# Designing a minibinder for Ripening-related protein 2

Our target was Ripening-related protein 2, from Mesangiospermae.

Target sequence: MSHKKMTMSCLVVLALLLATLRPGKGHSCEDCCEAGKAYPTYRCSPPVVAGATRAIMTLNDFDEGGDGGDPSACDAVFHRNSERVVALSTGWYAGGSRCGDRIRIRANGRSVLAKVVDECDREHAFQPPCRNNVVDASQAVWDALGITGEEVGEYGITWSDA

Starting binder: EVKYLSDNIFELEFDLDLGGIDVFVRPTVLFFDNDDDDKVDVGITINIFYNEDGEEMQRFFEFDMTVPKTENYKEEVKALVIDKVKELLKSQ

Here is the predicted structure of the unmutated complex.
Amino acid sequence: MSHKKMTMSCLVVLALLLATLRPGKGHSCEDCCEAGKAYPTYRCSPPVVAGATRAIMTLNDFDEGGDGGDPSACDAVFHRNSERVVALSTGWYAGGSRCGDRIRIRANGRSVLAKVVDECDREHAFQPPCRNNVVDASQAVWDALGITGEEVGEYGITWSDA
Amino acid sequence: EVKYLSDNIFELEFDLDLGGIDVFVRPTVLFFDNDDDDKVDVGITINIFYNEDGEEMQRFFEFDMTVPKTENYKEEVKALVIDKVKELLKSQ
């Protein structure tokens, strides 16, 4: 056994591993919760997983007079439900860092691009709080994924930054 | 106790009294296709909610597994999730 070489090689590998191990706060999840720790309800989202973050997709009405109440947080305008747009849970909204960016939604054997325009926040003046793992999508997104009928309302998806 | 939200999601809900504290536990289970048609990928999120000093609090735990796609795989996963909830509550 090459005692000295093996020891130096282990130290270099360990140092490189430590140098590449960082607290998991990137562009994609500034307010992500750590598993097992206590937070105010829906304060932050589960960590983003590269390529496939698990989420519940819900249906939102982005239009003026819709159930969201306010114009979209990213641009202060209402959007039409015929646009492929989404609101993300607070942690994934990431303080607006995803505003105007697209995400790729995978469900029902299909893949759809949608633009992030809003925050699905945990609380907004007596509005029901969004769950911390939600992609709140326009009707156009649901249509493009081919999800119809009784399945509309809540559906298991994955998403990734596009 | 089991609520199927769609073909690929179900939830469980438990209202518990743990030492005088009301605790609400909501496991959410998502099913995804696996490259092997004989298997299913499962994403499990167990949310635990309670009030502390007038503030609503949450903890969550995430688990992943791949299971055989049997005729009863959803019931088999349900049983595993219930056991995991019991395990988490004992360790807390």

Every structure and every effect of a mutation was predicted by computation rather than measured.

## 1. Binder positions 5 and 57

Carrying p.Leu5His and p.Met57Phe, the binder was predicted to bind less readily. His5 still touched target Glu154. Phe57 kept target Tyr39 and Pro40, but lost methionine's contact with Ala38 and its backbone hydrogen bond to Thr41. The pose shifted too, and we could not separate the mutations' effects.

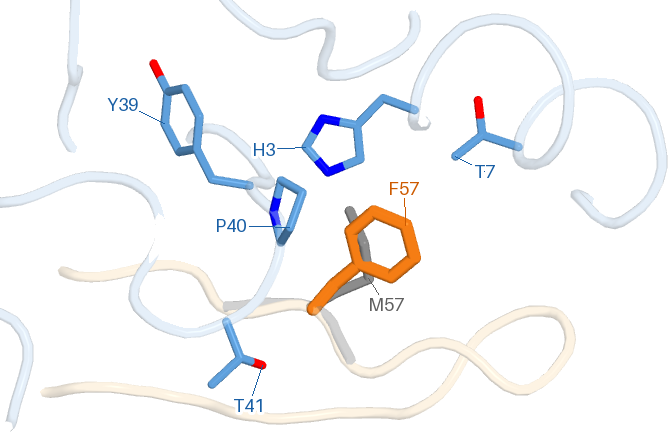
Here is p.Met57Phe near target Tyr39, Pro40 and Thr41, with the old binder laid onto the new pose (old side chain gray, new orange, target residues blue). Here and below, any dashes link polar atoms that lie close in one sampled model; the text counts only contacts that most of the models share.

## 2. Binder position 6

With p.Ser6Tyr, the modelled complex weakened. Serine had rested against target Tyr155, whereas tyrosine lay against Glu154, and binder Asp7 lost its backbone hydrogen bond to target Glu151. Perhaps the ring was too bulky for this strand's original fit.

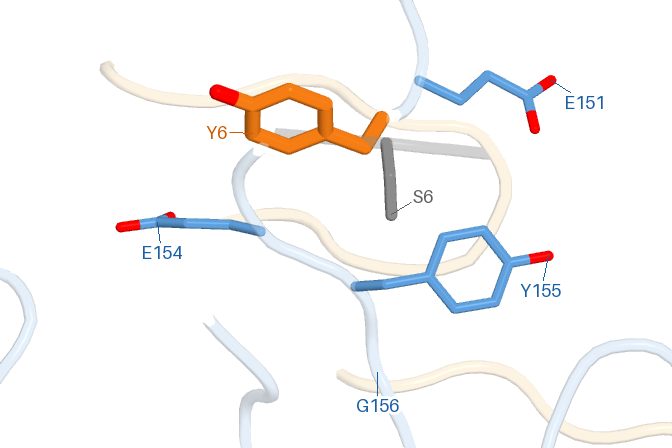
This is p.Ser6Tyr beside target Glu151, Glu154 and Tyr155.

## 3. Binder position 60

The p.Phe60Ile variant's predicted binding paralleled the baseline, which we kept. Isoleucine held on to target Cys33, Pro46 and the backbone hydrogen bond with Gly36, while giving up Glu34, Ala35 and Pro47. The ring's extra reach seemed dispensable.

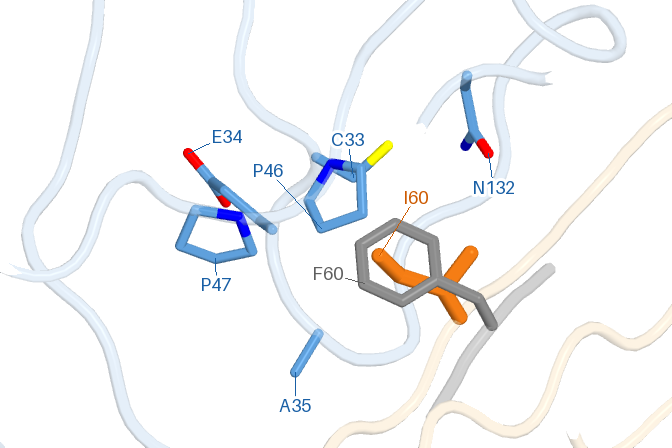
We see p.Phe60Ile with target Cys33, Glu34, Ala35, Pro46 and Pro47.

## 4. Binder position 5

For p.Leu5Lys, predicted affinity stayed about level. Leucine's packing against target Glu154 became a salt bridge, but the new positive charge also sat near target Arg131. Attraction and repulsion may have cancelled, and leucine stayed.

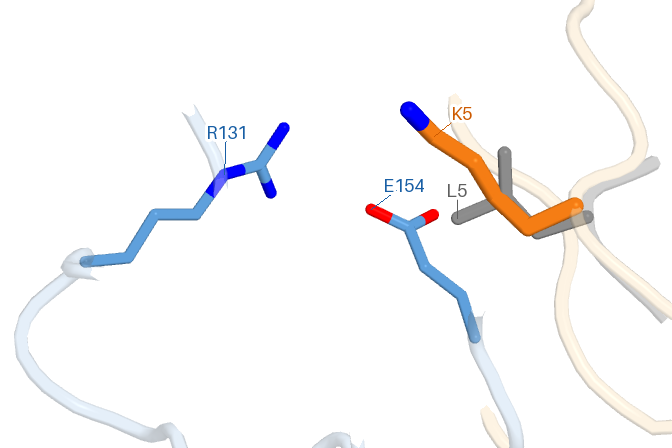
Target Arg131 and Glu154 accompany p.Leu5Lys.

## 5. Binder position 63

The p.Phe63Gln variant was expected to associate about as readily as the baseline. Both residues hydrogen-bonded to target Arg54 through their backbone, which asks little of the side chain. We kept phenylalanine.

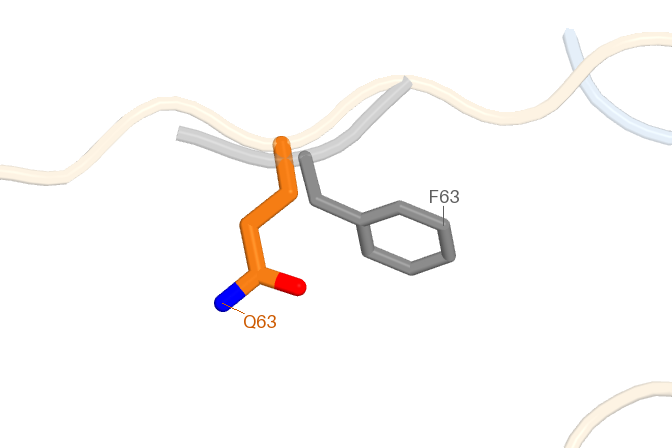
Here is p.Phe63Gln, with no target residue close enough to draw.

## 6. Binder position 49

Given p.Phe49Val, the binder was predicted to bind much as before. Phenylalanine had covered target Thr41 and Tyr42, while the smaller valine reached only Thr41. Binder Arg26 also lost its hydrogen bond to that tyrosine. New packing, including binder Thr28 against target Ile56, may have compensated. The baseline stood.

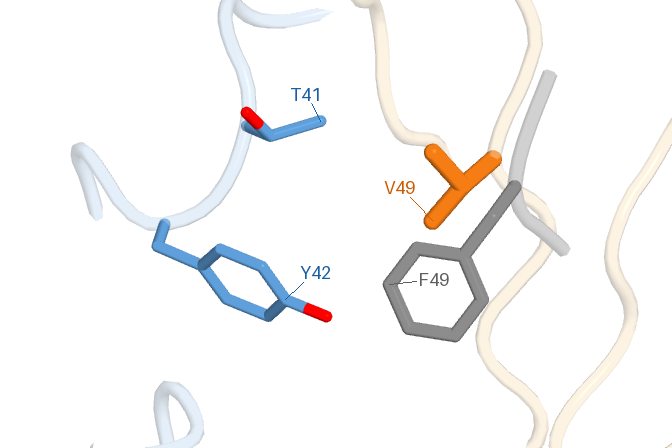
This view shows p.Phe49Val beside target Thr41 and Tyr42.

## 7. Binder position 63

With p.Phe63Leu, the modelled complex held about as well as before. The backbone hydrogen bond to target Arg54 disappeared, and leucine found no lasting contact. This position apparently contributed little in this pose, and we left it unchanged.

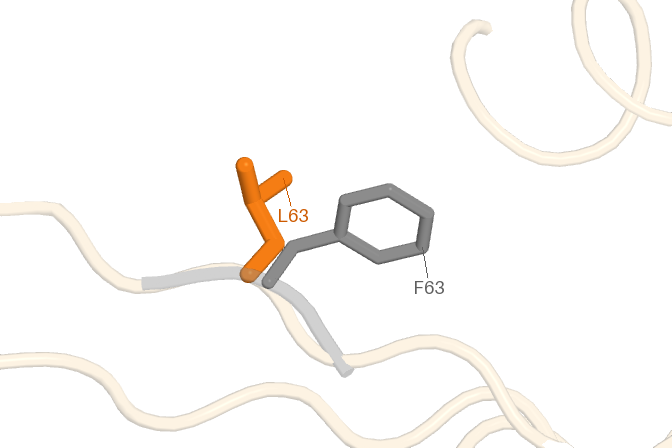
This is p.Phe63Leu, with no target residue near enough to appear.

## 8. Binder position 32

In predicted binding, the p.Phe32Glu variant underperformed the baseline. The ring had lain across target Arg54, Ile157 and Thr158; glutamate only grazed Arg54 and Thr158. Binder Glu62 and Phe63 also lost their bonds to that arginine. Despite its positive charge, this patch seemed to prefer a broad hydrophobic partner.

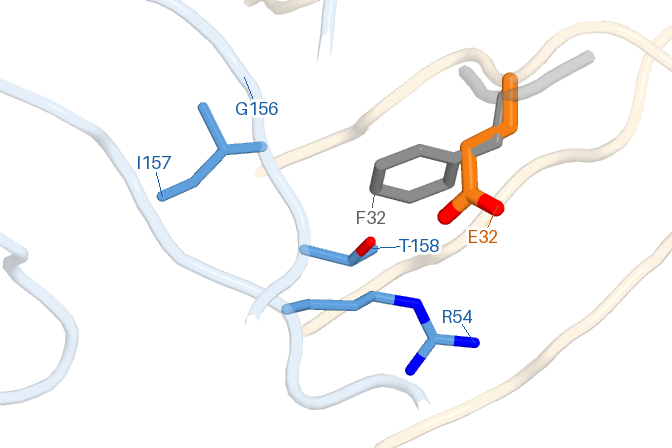
We see p.Phe32Glu against target Arg54, Ile157 and Thr158.

## 9. Binder position 62

The mutation p.Glu62Lys brought a loss of predicted affinity. Glutamate had formed a salt bridge with target Arg54, whereas lysine merely brushed target Val49. Reversing the charge probably turned an attraction into a repulsion.

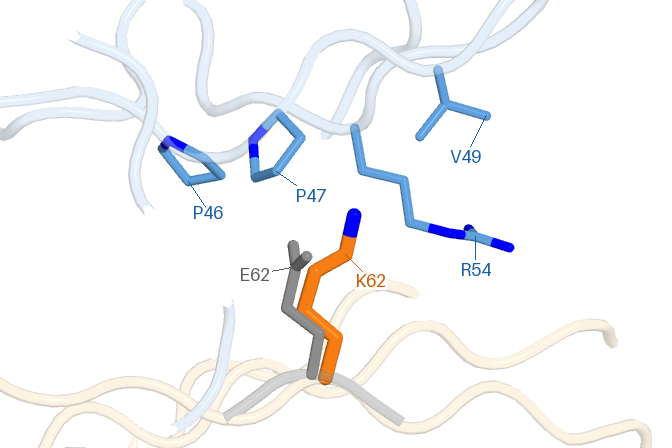
Here p.Glu62Lys appears with target Pro46, Pro47, Val49 and Arg54.

## 10. Binder positions 57 and 59

The variant combining p.Met57Glu and p.Arg59His was expected to associate less readily than the baseline. Glu57 kept only target Ala38, losing Tyr39, Pro40 and Thr41. His59 gave up target Ala38 but hydrogen-bonded to the Gly36 backbone. Binder Glu56 also lost its backbone pairing with target Thr41. The strand seemed to loosen, though we could not blame either mutation alone.

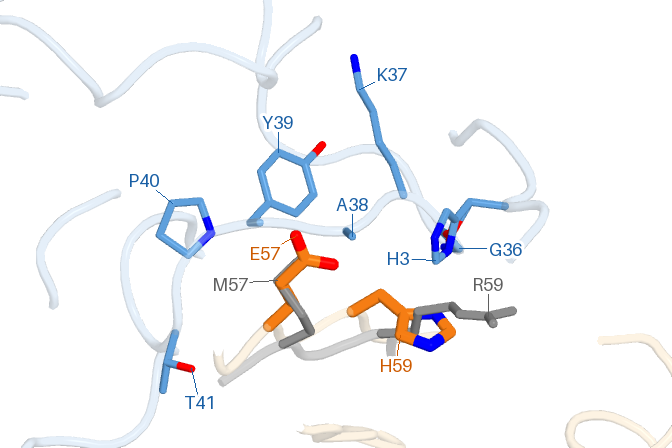
These are p.Met57Glu and p.Arg59His along target Gly36 through Thr41.

## 11. Binder position 60

Bearing p.Phe60Met, the binder was predicted to bind more readily, and this became the baseline. Methionine retained target Cys33, Pro46 and the Gly36 backbone hydrogen bond, just as isoleucine had. Its flexible, unbranched chain may have fitted more comfortably, but the contacts did not explain the gain.

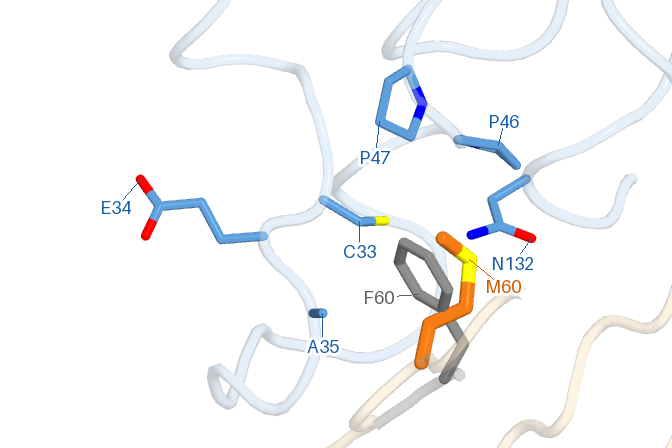
This is p.Phe60Met among target Cys33, Glu34, Ala35, Pro46 and Pro47.

## 12. Binder positions 8 and 26

With p.Asn8Trp and p.Arg26Trp, the modelled complex weakened sharply. Trp8 touched and hydrogen-bonded to target Tyr155, but lost asparagine's packing and hydrogen bond at Gly156. Trp26 lay against target Arg131, giving up arginine's hydrogen bond to Tyr42. Binder Leu30 also left target Gly156. Either large ring, or both, may have disturbed a close polar fit.

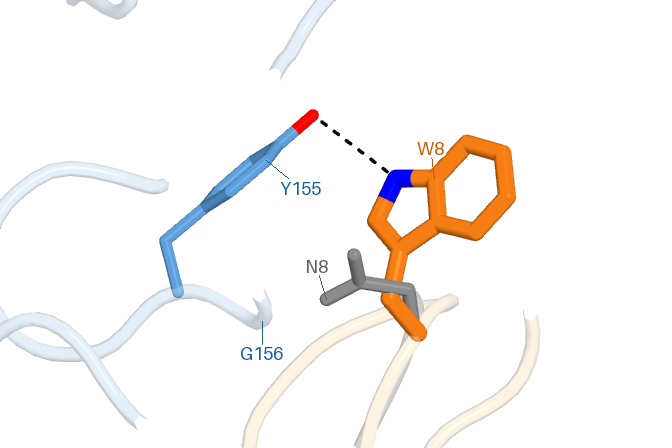
Target Tyr155 and Gly156 are drawn around p.Asn8Trp.

## 13. Binder position 50

The p.Tyr50Val variant roughly matched the baseline in predicted binding. Tyrosine had only skimmed target Ala38, and valine made no persistent contact, so there was probably little to lose. We retained tyrosine.

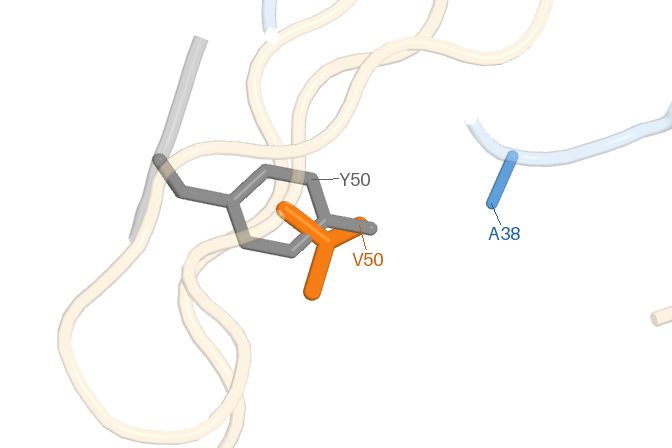
Here is p.Tyr50Val near target Ala38.

## 14. Binder position 57

For p.Met57Asn, predicted affinity fell. Methionine had packed along target Ala38, Tyr39 and Pro40, while the shorter, polar asparagine made only glancing contact with Tyr39, Pro40 and Thr41. Tested alone this time, the position appeared to need a long, pliable hydrophobic chain, consistent with both earlier paired variants.

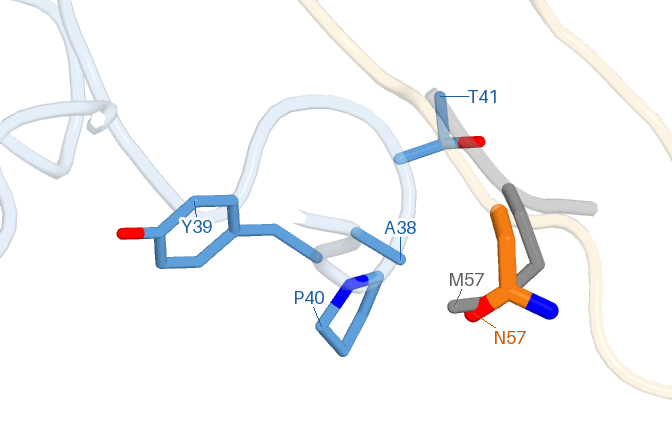
We see p.Met57Asn alongside target Ala38 through Thr41.

## 15. Binder position 59

The p.Arg59Ile variant was expected to associate more readily than the baseline, and replaced it. Isoleucine kept the packing on target Gly36 and Ala38, though arginine's hydrogen bond to the Gly36 backbone vanished. No new contact accounted for the gain. Isoleucine suits strands, and removing a positive charge near target Lys37 may also have helped.

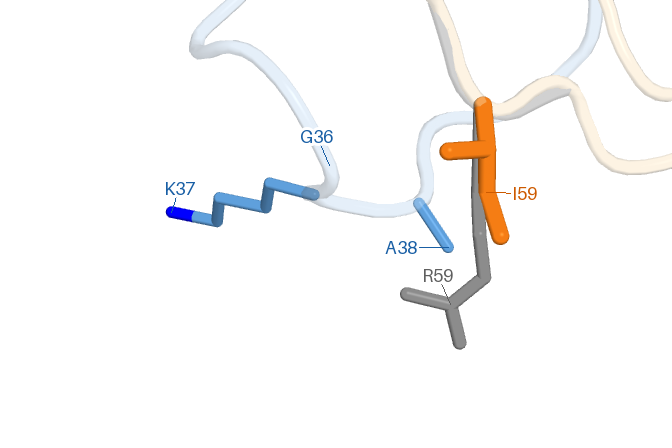
This view places p.Arg59Ile beside target Gly36, Lys37 and Ala38.

## 16. Binder positions 7 and 64

Carrying p.Asp7Ser and p.Asp64Glu, the binder was predicted to bind more readily, and both mutations entered the baseline. Asp7 had hardly reached target Glu151, a like charge; neutral Ser7 hydrogen-bonded to it through backbone and side chain. Glu64 preserved the salt bridge with target Arg54 and added backbone pairing with Arg22. The pose shifted, and either mutation could have driven the gain.

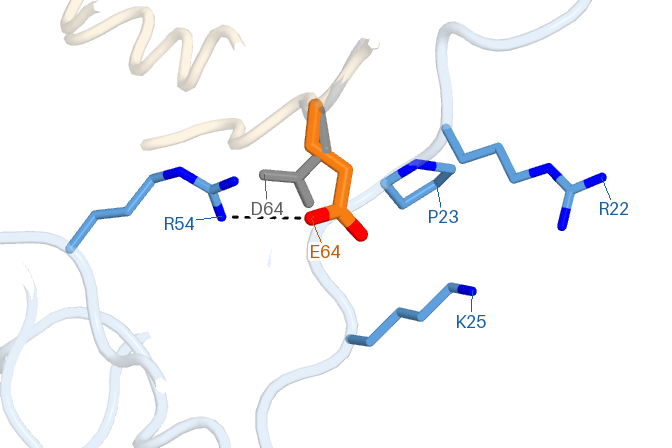
Here is p.Asp64Glu near target Arg22 and Arg54, with the old binder laid onto the new pose.

## 17. Binder position 58

With p.Gln58Glu, the modelled complex weakened. Glutamate kept the hydrogen bonds to the backbones of target Tyr39 and Tyr42 and added one to Asn132, but no longer packed against Tyr42. Enclosing a charge here may have cost more than the new bond repaid, so glutamine stayed.

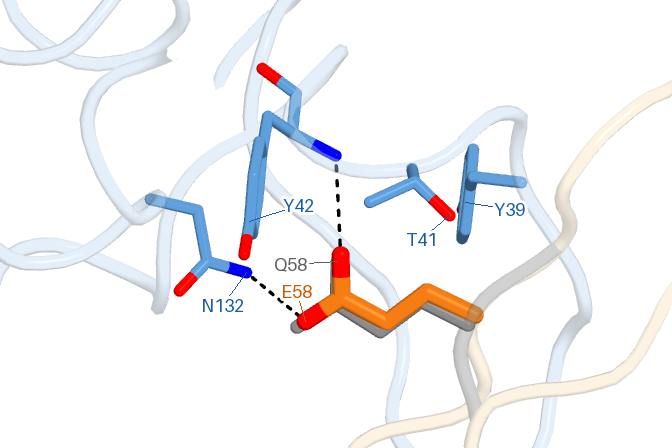
This is p.Gln58Glu with target Tyr39, Thr41, Tyr42 and Asn132, the old binder laid onto the new pose.

## What the predictions favored

The best design combined p.Asp7Ser, p.Arg59Ile, p.Phe60Met and p.Asp64Glu. It was predicted to bind far better than the start, with a confidently modelled interface.

Final binder: EVKYLSSNIFELEFDLDLGGIDVFVRPTVLFFDNDDDDKVDVGITINIFYNEDGEEMQIMFEFEMTVPKTENYKEEVKALVIDKVKELLKSQ

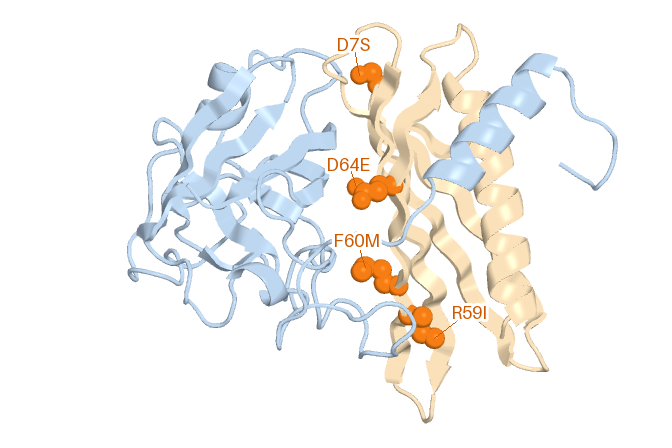
The whole final complex shows the target in pale blue, the binder in pale orange and the changed side chains as orange spheres.

Above all, the predictions favored a binder strand pairing its backbone with the target loop from Gly36 to Thr41. Along that strand, they preferred hydrophobic, non-aromatic side chains at 57, 59 and 60 (methionine, isoleucine and methionine), with neutral glutamine at 58.

Around target Arg54, they favored an aromatic ring at binder position 32 and acidic residues at 62 and 64, although in the final pose only Glu64 kept its salt bridge. Facing target Glu151 through Gly156, the best design used small, neutral polar residues at binder positions 6 to 8, while binder Arg26 hydrogen-bonded to target Tyr42. Binder positions 5, 49, 50 and 63 tolerated the single substitutions tried.

The predictions argued against negative charge at binder positions 32 and 58, positive charge at 62, a short polar residue at 57, a bulky ring at 6 and, most strongly, tryptophans at 8 and 26 together.